An antibody Fv against a PqqD family protein

The target is a PqqD family protein from an Acidobacteriota bacterium. The surface covered by the binder, an antibody Fv, has three parts: a greasy patch between helices and strands, an exposed loop beside it, and a helical stretch rich in arginine with acidic residues close by. Every structure and every outcome here is computed by a structure prediction model; none is measured in an assay.

Target sequence: MMAEISVQGHGPSTRRIRQSAQVVSSQLGDAGVLVHLRTNRIFEVNATGLRIWELAGQGRTLAEMEDTLRGEFDVEPARLRTELLDLVSELSREGLLETEGEN
Starting binder sequences: VH: QVQLVQSGAEVKKPGASVKVSCKASGYTFEFSEMNWVRQAPGQGLEWMGLIVVYQGDTNYAQKLQGRVTMTTDTSTSTAYMELRSLRSDDTAVYYCARNIKDGTLAYWGQGTLVTVSS VL: DIQMTQSPSSLSASVGDRVTITCKASQNIGKYLGWYQQKPGKAPKRLIYSASTLDSGVPSRFSGSGSGTEFTLTISNLQPEDFATYYCQQANSYPYTFGQGTKLEIK

Folding the sequences together gives this model.
């Protein structure tokens, strides 16, 4: 059965995500502010975004981050996933997050 | 500049399978989901399902459960949709599409016509 | 599954007109709704996400509104290039379902 074969060759990414050393962050109420020291760009994040930033500081894979967030927030899984992906993509594009090589 | 480029049109007989590819470029493929949507001639859009690239999880429309398999190859940034046990009412244009901002579909492939002739 | 019902199914209008298309969800989807334009032989193009946020490059004569279960797409000052089929899609929860479409034709 094709589904059986697909399961064998398919698994979560092992690439870890980390904060750029060029970024400083500070908490502002329930939210956060990220400042890229080289570009002088300022990024505001809400409570979920601040939590995503904190988890990235712990060297996690995207799958691990999602699993942790799912346990902490009571939202539709689709909503949580799209918020995570949108923020990670934006922060990576702006140089605030980096991915490490395979373990 | 995000691009999704799909494989070419296919003609199939009932009972066969088809596998459509969608090569992505211009973004970090791993940090994404890939949706598949089809449109029968003269009909509306039908969401078929998606695959979460970094996890491999899939979500399929109920009517297609058991007949569809969505996969990815991150080394080539390519998503695949395979539909088995084809019927004439599977004749449609098949699109891959990437959601951004939310679950709505920001970027679409050019479409792949699959014709199932009885 | 969340059902999305568009109305009207078709509509005739003239260049310069203002038209509205409605979309109703079978349950509360918050603001998680997109609007798409499709011309014959082409892939759909996202116009609006999150119910009311215009996608990049979409003319300001397009606007979206609503939340919960009722949503509208409004096109002001219709242009010749706006005659197309329009779809809504809920993006709150899987499966992401589309409305049946609204064909906007030139009068």
């Amino acid at each position: 059965m094709m589904a059986e074969i697909s399961v064998q060759g398919h698994g979560p990414s092992t690439r870890r995500i980390r904060q750029s050393a060029q970024v400083v962050s500070s908490q502002l109420g329930d939210a956060g502010v990220l400042v890229h020291l080289r570009t002088n760009r300022i990024f505001e994040v809400n409570a979920t975004g601040l939590r995503i930033w904190e988890l990235a500081g712990q060297g996690r894979t995207l799958a691990e981050m999602e699993d942790t967030l799912r346990g902490e927030f009571d939202v539709e899984p689709a909503r949580l996933r799209t918020e995570l992906l949108d923020l990670v993509s934006e922060l990576s594009r702006e140089g605030l997050l980096e991915t490490e090589g395979e373990n | 500049q995000v691009q999704l480029v799909q494989s070419g049109a296919e003609v199939k007989k009932p009972g066969a399978s088809v596998k459509v590819s969608c090569k992505a470029s211009g973004y970090t493929f791993e940090f994404s989901e890939m949706n598949w949507v089809r449109q029968a001639p003269g009909q509306g859009l039908e969401w078929m399902g998606l695959i979460v690239v970094y996890q491999g999880d899939t979500n399929y429309a109920q009517k297609l459960q058991g007949r569809v398999t969505m996969t990815t190859d991150t080394s080539t940034s390519t998503a695949y949709m395979e539909l088995r046990s084809l019927r004439s009412d599977d004749t449609a244009v098949y699109y891959c599409a990437r959601n951004i901002k939310d679950g709505t579909l920001a970027y679409w492939g050019q479409g792949t016509l699959v014709t199932v002739s009885s | 599954d969340i059902q999305m019902t568009q109305s009207p199914s078709s509509l005739s209008a003239s260049v310069g007109d203002r038209v509205t298309i409605t979309c109703k969800a079978s349950q509360n989807i918050g603001k998680y709704l997109g609007w798409y334009q499709q011309k014959p032989g082409k892939a759909p193009k996202r116009l609006i996400y999150s119910a009311s946020t215009l996608d990049s490059g979409v003319p300001s004569r397009f606007s979206g509104s609503g939340s919960g279960t009722e949503f509208t797409l409004t096109i002001s000052n219709l242009q010749p290039e706006d005659f197309a089929t329009y779809y809504c899609q809920q993006a709150n929860s899987y499966p992401y379902t589309f409305g049946q479409g609204t064909k906007l034709e030139i009068k």

Binder residues carry the prefix H: (heavy chain) or L: (light chain), and residues without a prefix belong to the target. Numbering is sequential along each chain, not an antibody scheme. In the starting design, H:Phe31 fills the greasy patch, H:Tyr54 reaches the loop and the neighbouring helix, and the light chain lies over Ala78 and Arg79. This design is the first baseline. A mutant replaces the baseline only where the text says so.

1. The first mutant combines three heavy-chain swaps: H:Tyr54 to Lys and H:Asp57 to Ile in the second CDR, and H:Asp102 to Tyr in the third. Predicted binding is greatly reduced, and the model cannot settle on how the mutant docks. In the baseline, H:Tyr54 lies against Leu62, Ala63, Glu66 and Leu85 and hydrogen-bonds to Glu66, while H:Asp57 forms a salt bridge with Arg81. Isoleucine cannot form that salt bridge, which may contribute, but the three effects cannot be separated.

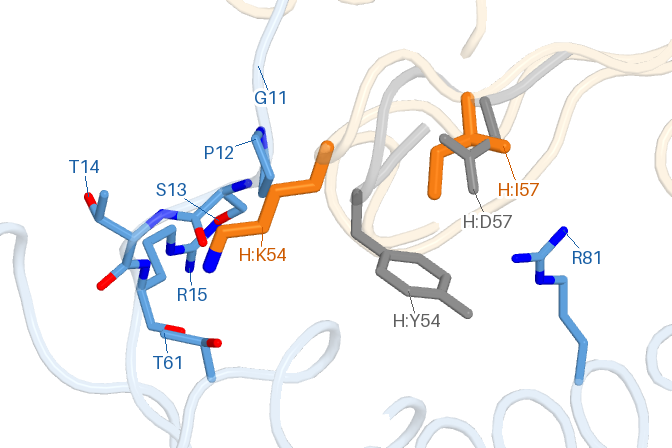
H:Tyr54 to Lys and H:Asp57 to Ile laid onto the earlier design's pose, old side chains gray, new ones orange and target residues blue, including Ser13, Arg15 and Arg81. In every panel, a dashed line is a polar contact in that particular model; the text goes by what most predictions agree on, which may be fewer bonds.

2. This mutant carries H:Ser32 to Asn in the first heavy CDR, with L:Ser93 to Pro and L:Tyr94 to Arg in the third light CDR. It is inferior to the baseline by the score. L:Arg94 still rests on Ala78, as the tyrosine does, and adds a hydrogen bond to Thr82. Elsewhere, H:Lys101 loses its salt bridge with Asp86. A likely drawback is the extra positive charge near Arg79 and Arg81, though the swaps come as a set.

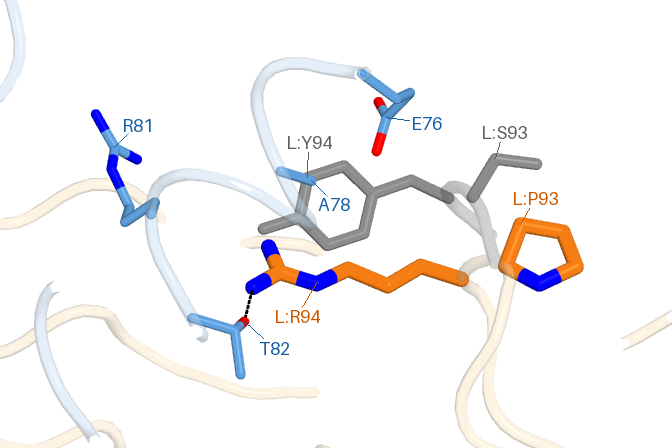
L:Tyr94 to Arg and L:Ser93 to Pro, with target Glu76, Ala78, Arg81 and Thr82.

3. Next come H:Phe31 to Leu, H:Tyr54 to His and, in the first light CDR, L:Tyr32 to Trp. The calculation strongly disfavors the trio, and no reliable docked arrangement emerges. H:Phe31 normally sits among Ile17, Leu62, Val88 and Thr99, and L:Tyr32 covers Arg79. Leucine is greasy but smaller and not aromatic, so it may fill the patch less well; the contacts cannot say which swap matters most.

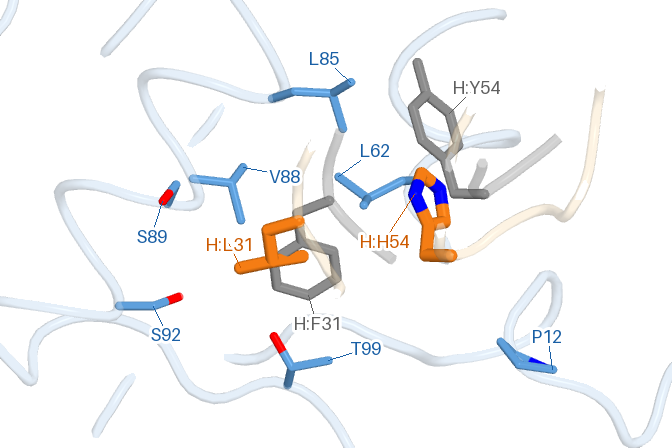
H:Tyr54 to His and H:Phe31 to Leu, with target Leu62, Leu85, Val88 and Thr99 among the residues drawn.

4. A single swap, H:Glu33 to Arg, changes the first heavy CDR. The mutant is predicted to bind far more weakly, with no dependable placement on the target. The glutamate lies against Arg81 and Leu85. Arginine replaces a negative charge with a positive one beside Arg81, so repulsion is the probable reason.

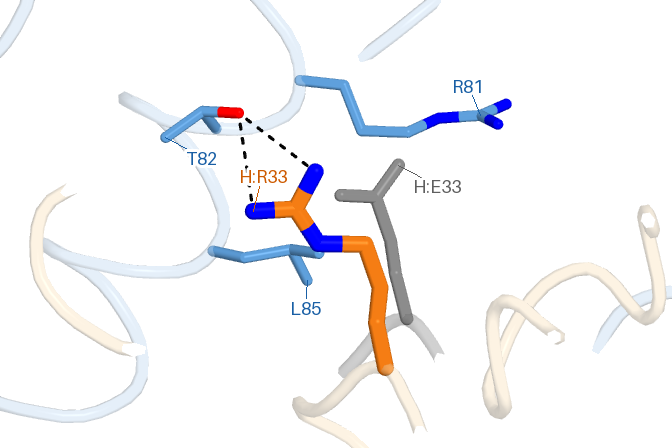
H:Glu33 to Arg, with target Arg81, Thr82 and Leu85.

5. H:Phe31 to Tyr adds just one hydroxyl group to the ring. Even so, the mutant is far inferior by the score, and its docking is left unresolved. The phenylalanine is surrounded by Ile17, Leu62, Val88 and Thr99, mostly greasy neighbours. A polar hydroxyl probably suits that setting poorly.

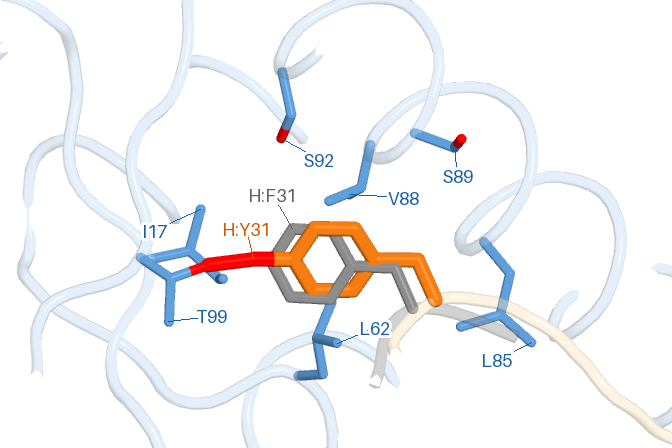
H:Phe31 to Tyr, with target Ile17, Leu62, Val88 and Thr99 among the residues drawn.

6. Three swaps arrive together: H:Glu33 to Thr, H:Gln55 to Asp in the second heavy CDR, and L:Tyr96 to Leu in the third light CDR. Predicted binding drops sharply, and the model offers no trustworthy interface. In the baseline, H:Gln55 touches Ala63 and hydrogen-bonds to Glu66, and L:Tyr96 covers Ala78. An aspartate near Glu66 sets two negative charges close together, which may hurt, but no swap can be singled out.

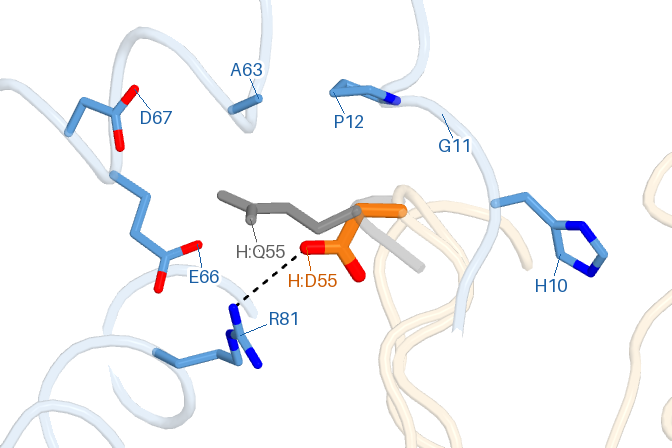
H:Gln55 to Asp, with target Ala63, Glu66, Asp67 and Arg81 among the residues drawn.

7. The next mutant has H:Phe31 to His, L:Ser93 to Gly and L:Tyr96 to Lys. It is strongly disfavored by the calculation, again without a docking the model can stand behind. Histidine is aromatic but more polar than phenylalanine, a doubtful match for the greasy patch. L:Lys96 also brings positive charge to an arginine-rich area. Either could contribute.

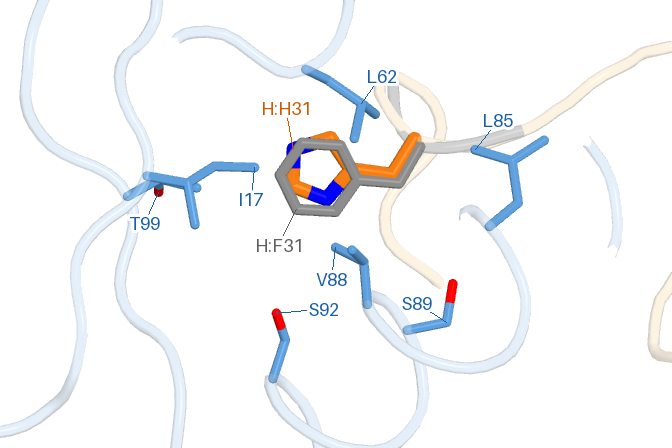
H:Phe31 to His laid onto the earlier design's pose, with target Ile17, Leu62, Val88 and Thr99 among the residues drawn.

8. H:Glu33 to Trp is tried alone. The mutant is predicted to bind much more weakly than the baseline, and its position on the target stays undecided. Tryptophan is large and uncharged, so it cannot offer Arg81 the negative charge that glutamate does. That loss is a plausible reason, and the added bulk may matter too.

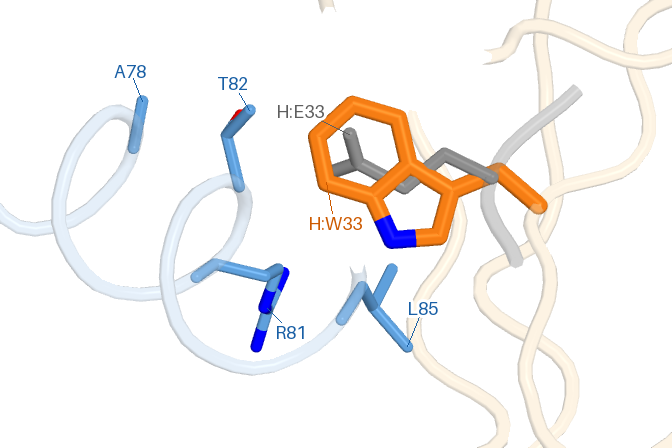
H:Glu33 to Trp, with target Ala78, Arg81, Thr82 and Leu85.

9. L:Asn92 to Tyr alters the third light CDR. It is favored by the calculation and becomes the new baseline. The asparagine makes only slight contact with Glu76, Ala78 and Arg79. The tyrosine lies against Glu76 and Arg79, and its backbone hydrogen-bonds to Arg79. The larger aromatic side chain likely covers this charged spot better.

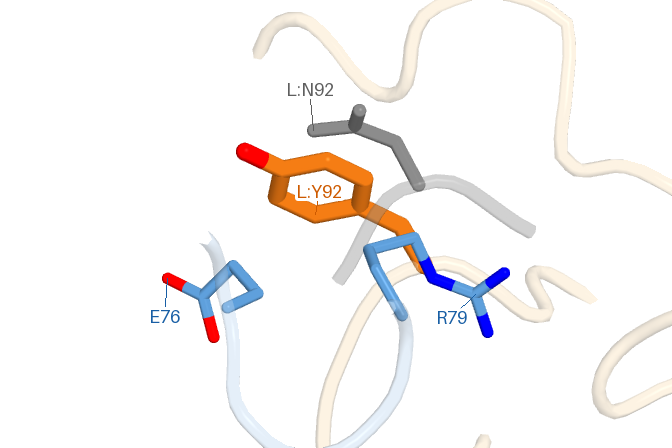
L:Asn92 to Tyr, with target Glu76 and Arg79.

10. The same position changes again, L:Tyr92 to Glu. This mutant is inferior by the score. Glutamate gains a salt bridge with Arg79 but gives up the tyrosine's contact with Glu76 and the backbone hydrogen bond to Arg79. Here the charge pairing apparently does not make up for the lost aromatic surface.

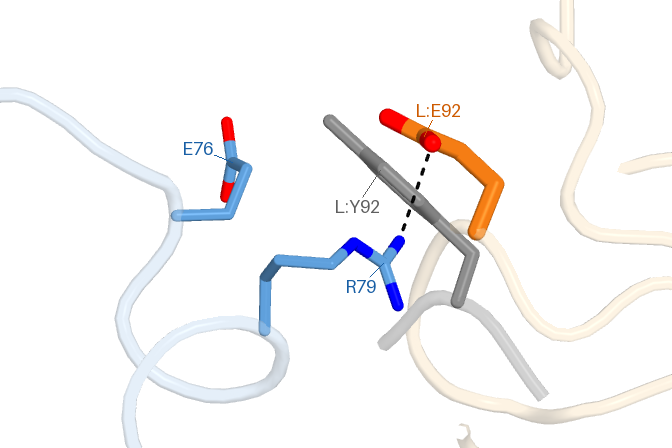
L:Tyr92 to Glu, with target Glu76 and Arg79.

11. L:Tyr94 to Asp is a lone swap beside it. Predicted binding is improved, and the mutant is the new baseline. The tyrosine touches Ala78 and hydrogen-bonds to Arg81; the aspartate forms a salt bridge with Arg81 instead. H:Glu33 now pairs with Arg81 as well, while H:Asp57 lets go of it. Negative charge facing Arg81 is the likely benefit.

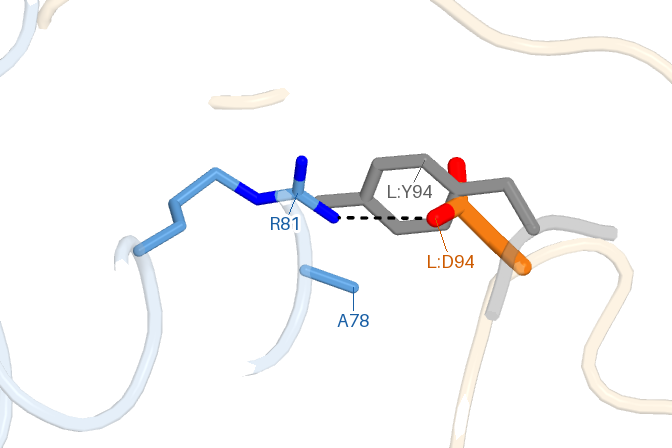
L:Tyr94 to Asp, with target Ala78 and Arg81.

12. H:Ile100 to Leu exchanges two greasy residues of equal size in the third heavy CDR. The mutant is predicted to bind more weakly. The isoleucine has no steady contact with the target, and leucine only grazes Asp86. The visible losses lie elsewhere, among them L:Ser93's hydrogen bond to Glu76 and L:Tyr92's contact with Arg79. The contacts do not show why so mild a swap would cause them.

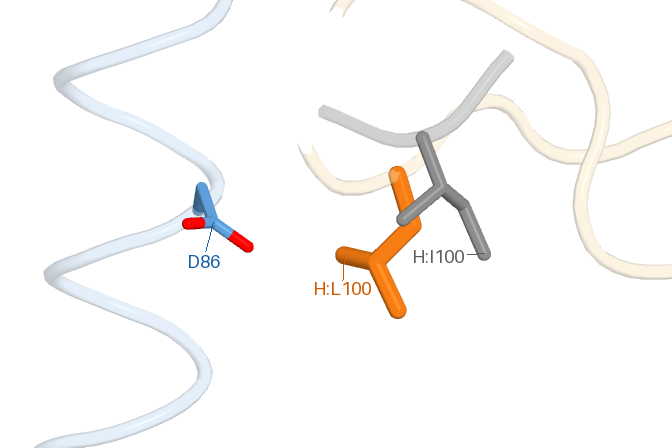
H:Ile100 to Leu, with target Asp86.

13. H:Thr28 to Ile, H:Gln55 to Thr and L:Ser93 to Thr come as a set. The mutant is superior by the score and takes over as the baseline. H:Ile28 brushes Ser92, L:Thr93 keeps the serine's contacts with Glu76, and the framework residue H:Thr71 now meets Gln8. H:Thr55, however, gives up the glutamine's hydrogen bond to Glu66 for light contacts. The contacts do not clearly explain the gain, and no single swap can claim it.

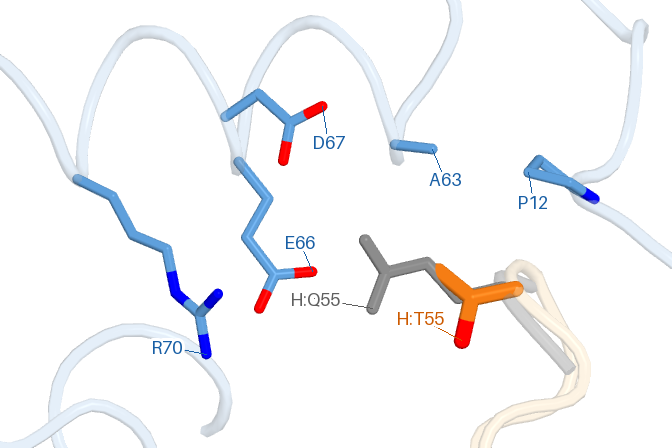
H:Gln55 to Thr, with target Pro12, Ala63, Glu66, Asp67 and Arg70.

14. H:Tyr54 to Phe removes a single hydroxyl group. The calculation disfavors it. The ring still lies against Leu62, Ala63, Glu66 and Leu85, and the backbone hydrogen bond with Ser13 remains, but the one to Glu66 is gone. Losing that polar contact is the probable reason.

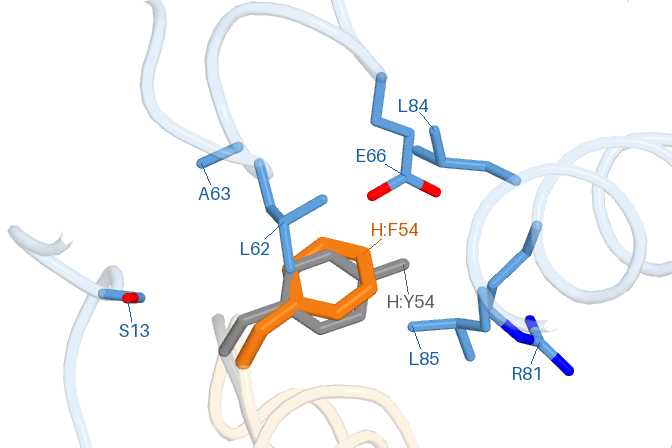
H:Tyr54 to Phe, with target Ser13, Leu62, Ala63, Glu66 and Leu85 among the residues drawn.

15. H:Thr55 to Tyr puts a large ring where a small side chain was. Predicted binding is greatly reduced, even though the tyrosine gathers contacts with Pro12, Ala63, Glu66 and Arg81 and hydrogen-bonds to Glu66 and to the backbone of Leu62. The whole binder shifts, and H:Tyr54 loses its own hydrogen bond to Glu66. The added bulk probably forces this rearrangement.

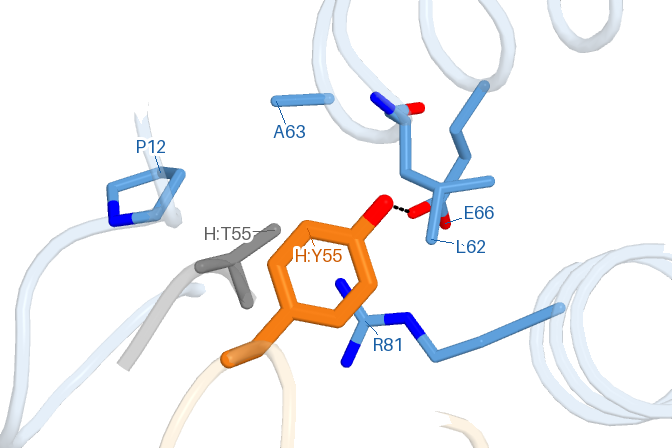
H:Thr55 to Tyr, with target Pro12, Leu62, Ala63, Glu66 and Arg81.

16. H:Lys101 to Ala trims a long, charged side chain in the third heavy CDR. The mutant is inferior by the score. The backbone hydrogen bond to Asp86 survives, since it does not depend on the side chain. Loss of positive charge near Asp86 may weaken the fit, but the contacts give only partial support.

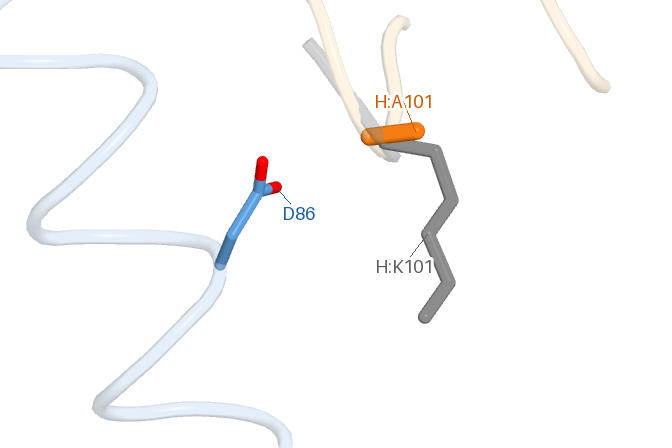
H:Lys101 to Ala, with target Asp86.

17. This mutant joins H:Asn99 to Arg in the third heavy CDR with L:Tyr32 to Phe and L:Tyr92 to Glu. It is predicted to bind more weakly. H:Arg99 hydrogen-bonds to Thr82 but sits near Arg79 and Arg81, where like charges should repel. L:Phe32 still covers Arg79, and L:Glu92 again trades the tyrosine's contacts for a salt bridge. The share of each swap is unknown.

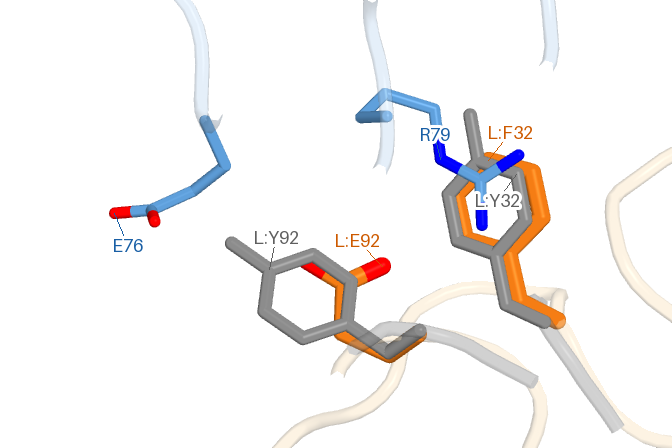
L:Tyr92 to Glu and L:Tyr32 to Phe, with target Glu76 and Arg79.

18. H:Tyr54 to Asp swaps an aromatic ring for a small acid. Predicted binding is reduced. The aspartate forms a salt bridge with Arg15 and hydrogen-bonds to Ser13, but contact with Ala63, Glu66 and Leu85 disappears. The new charge pair seems not to compensate for the lost ring.

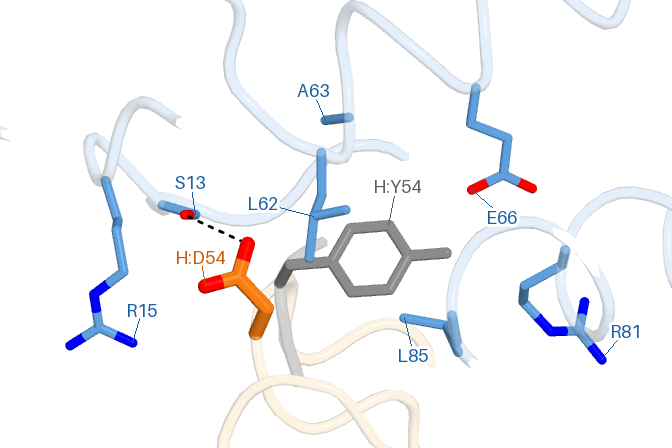
H:Tyr54 to Asp, with target Ser13, Arg15, Leu62, Glu66 and Leu85 among the residues drawn.

The best design overall is the mutant of paragraph 13. It differs from the start by H:Thr28 to Ile, H:Gln55 to Thr, L:Asn92 to Tyr, L:Ser93 to Thr and L:Tyr94 to Asp, and it is predicted to bind far more tightly than the starting design.

Final binder sequences: VH: QVQLVQSGAEVKKPGASVKVSCKASGYIFEFSEMNWVRQAPGQGLEWMGLIVVYTGDTNYAQKLQGRVTMTTDTSTSTAYMELRSLRSDDTAVYYCARNIKDGTLAYWGQGTLVTVSS VL: DIQMTQSPSSLSASVGDRVTITCKASQNIGKYLGWYQQKPGKAPKRLIYSASTLDSGVPSRFSGSGSGTEFTLTISNLQPEDFATYYCQQAYTDPYTFGQGTKLEIK

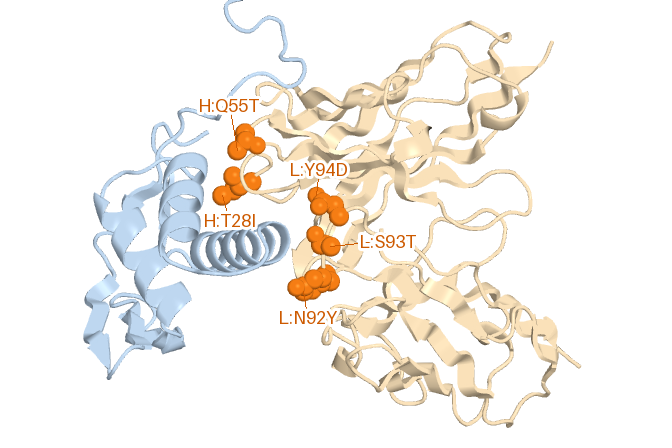
The whole final complex, target pale blue and binder pale orange, with the side chains that differ from the start as orange spheres.

What do the predictions favor against this target? At H:31 they favor phenylalanine for the greasy patch: tyrosine alone fails badly, and leucine and histidine fail in company. At H:54 they favor tyrosine, whose ring and hydroxyl both appear useful, since phenylalanine and aspartate each do worse alone. Arg81 calls for negative charge, from H:Glu33 and L:Asp94. Over Glu76 and Arg79, L:Tyr92 is preferred to asparagine or glutamate. H:Lys101 and H:Ile100 are best kept, though the reasons are less clear.

The predictions advise against positive charge near Arg79 and Arg81, most clearly at H:33, and against a bulky ring at H:55. Threonine at H:55, like isoleucine at H:28 and threonine at L:93, is supported only as part of a set. L:Tyr32, L:Tyr96 and H:Asp57 were changed only alongside other residues, so their individual worth remains open.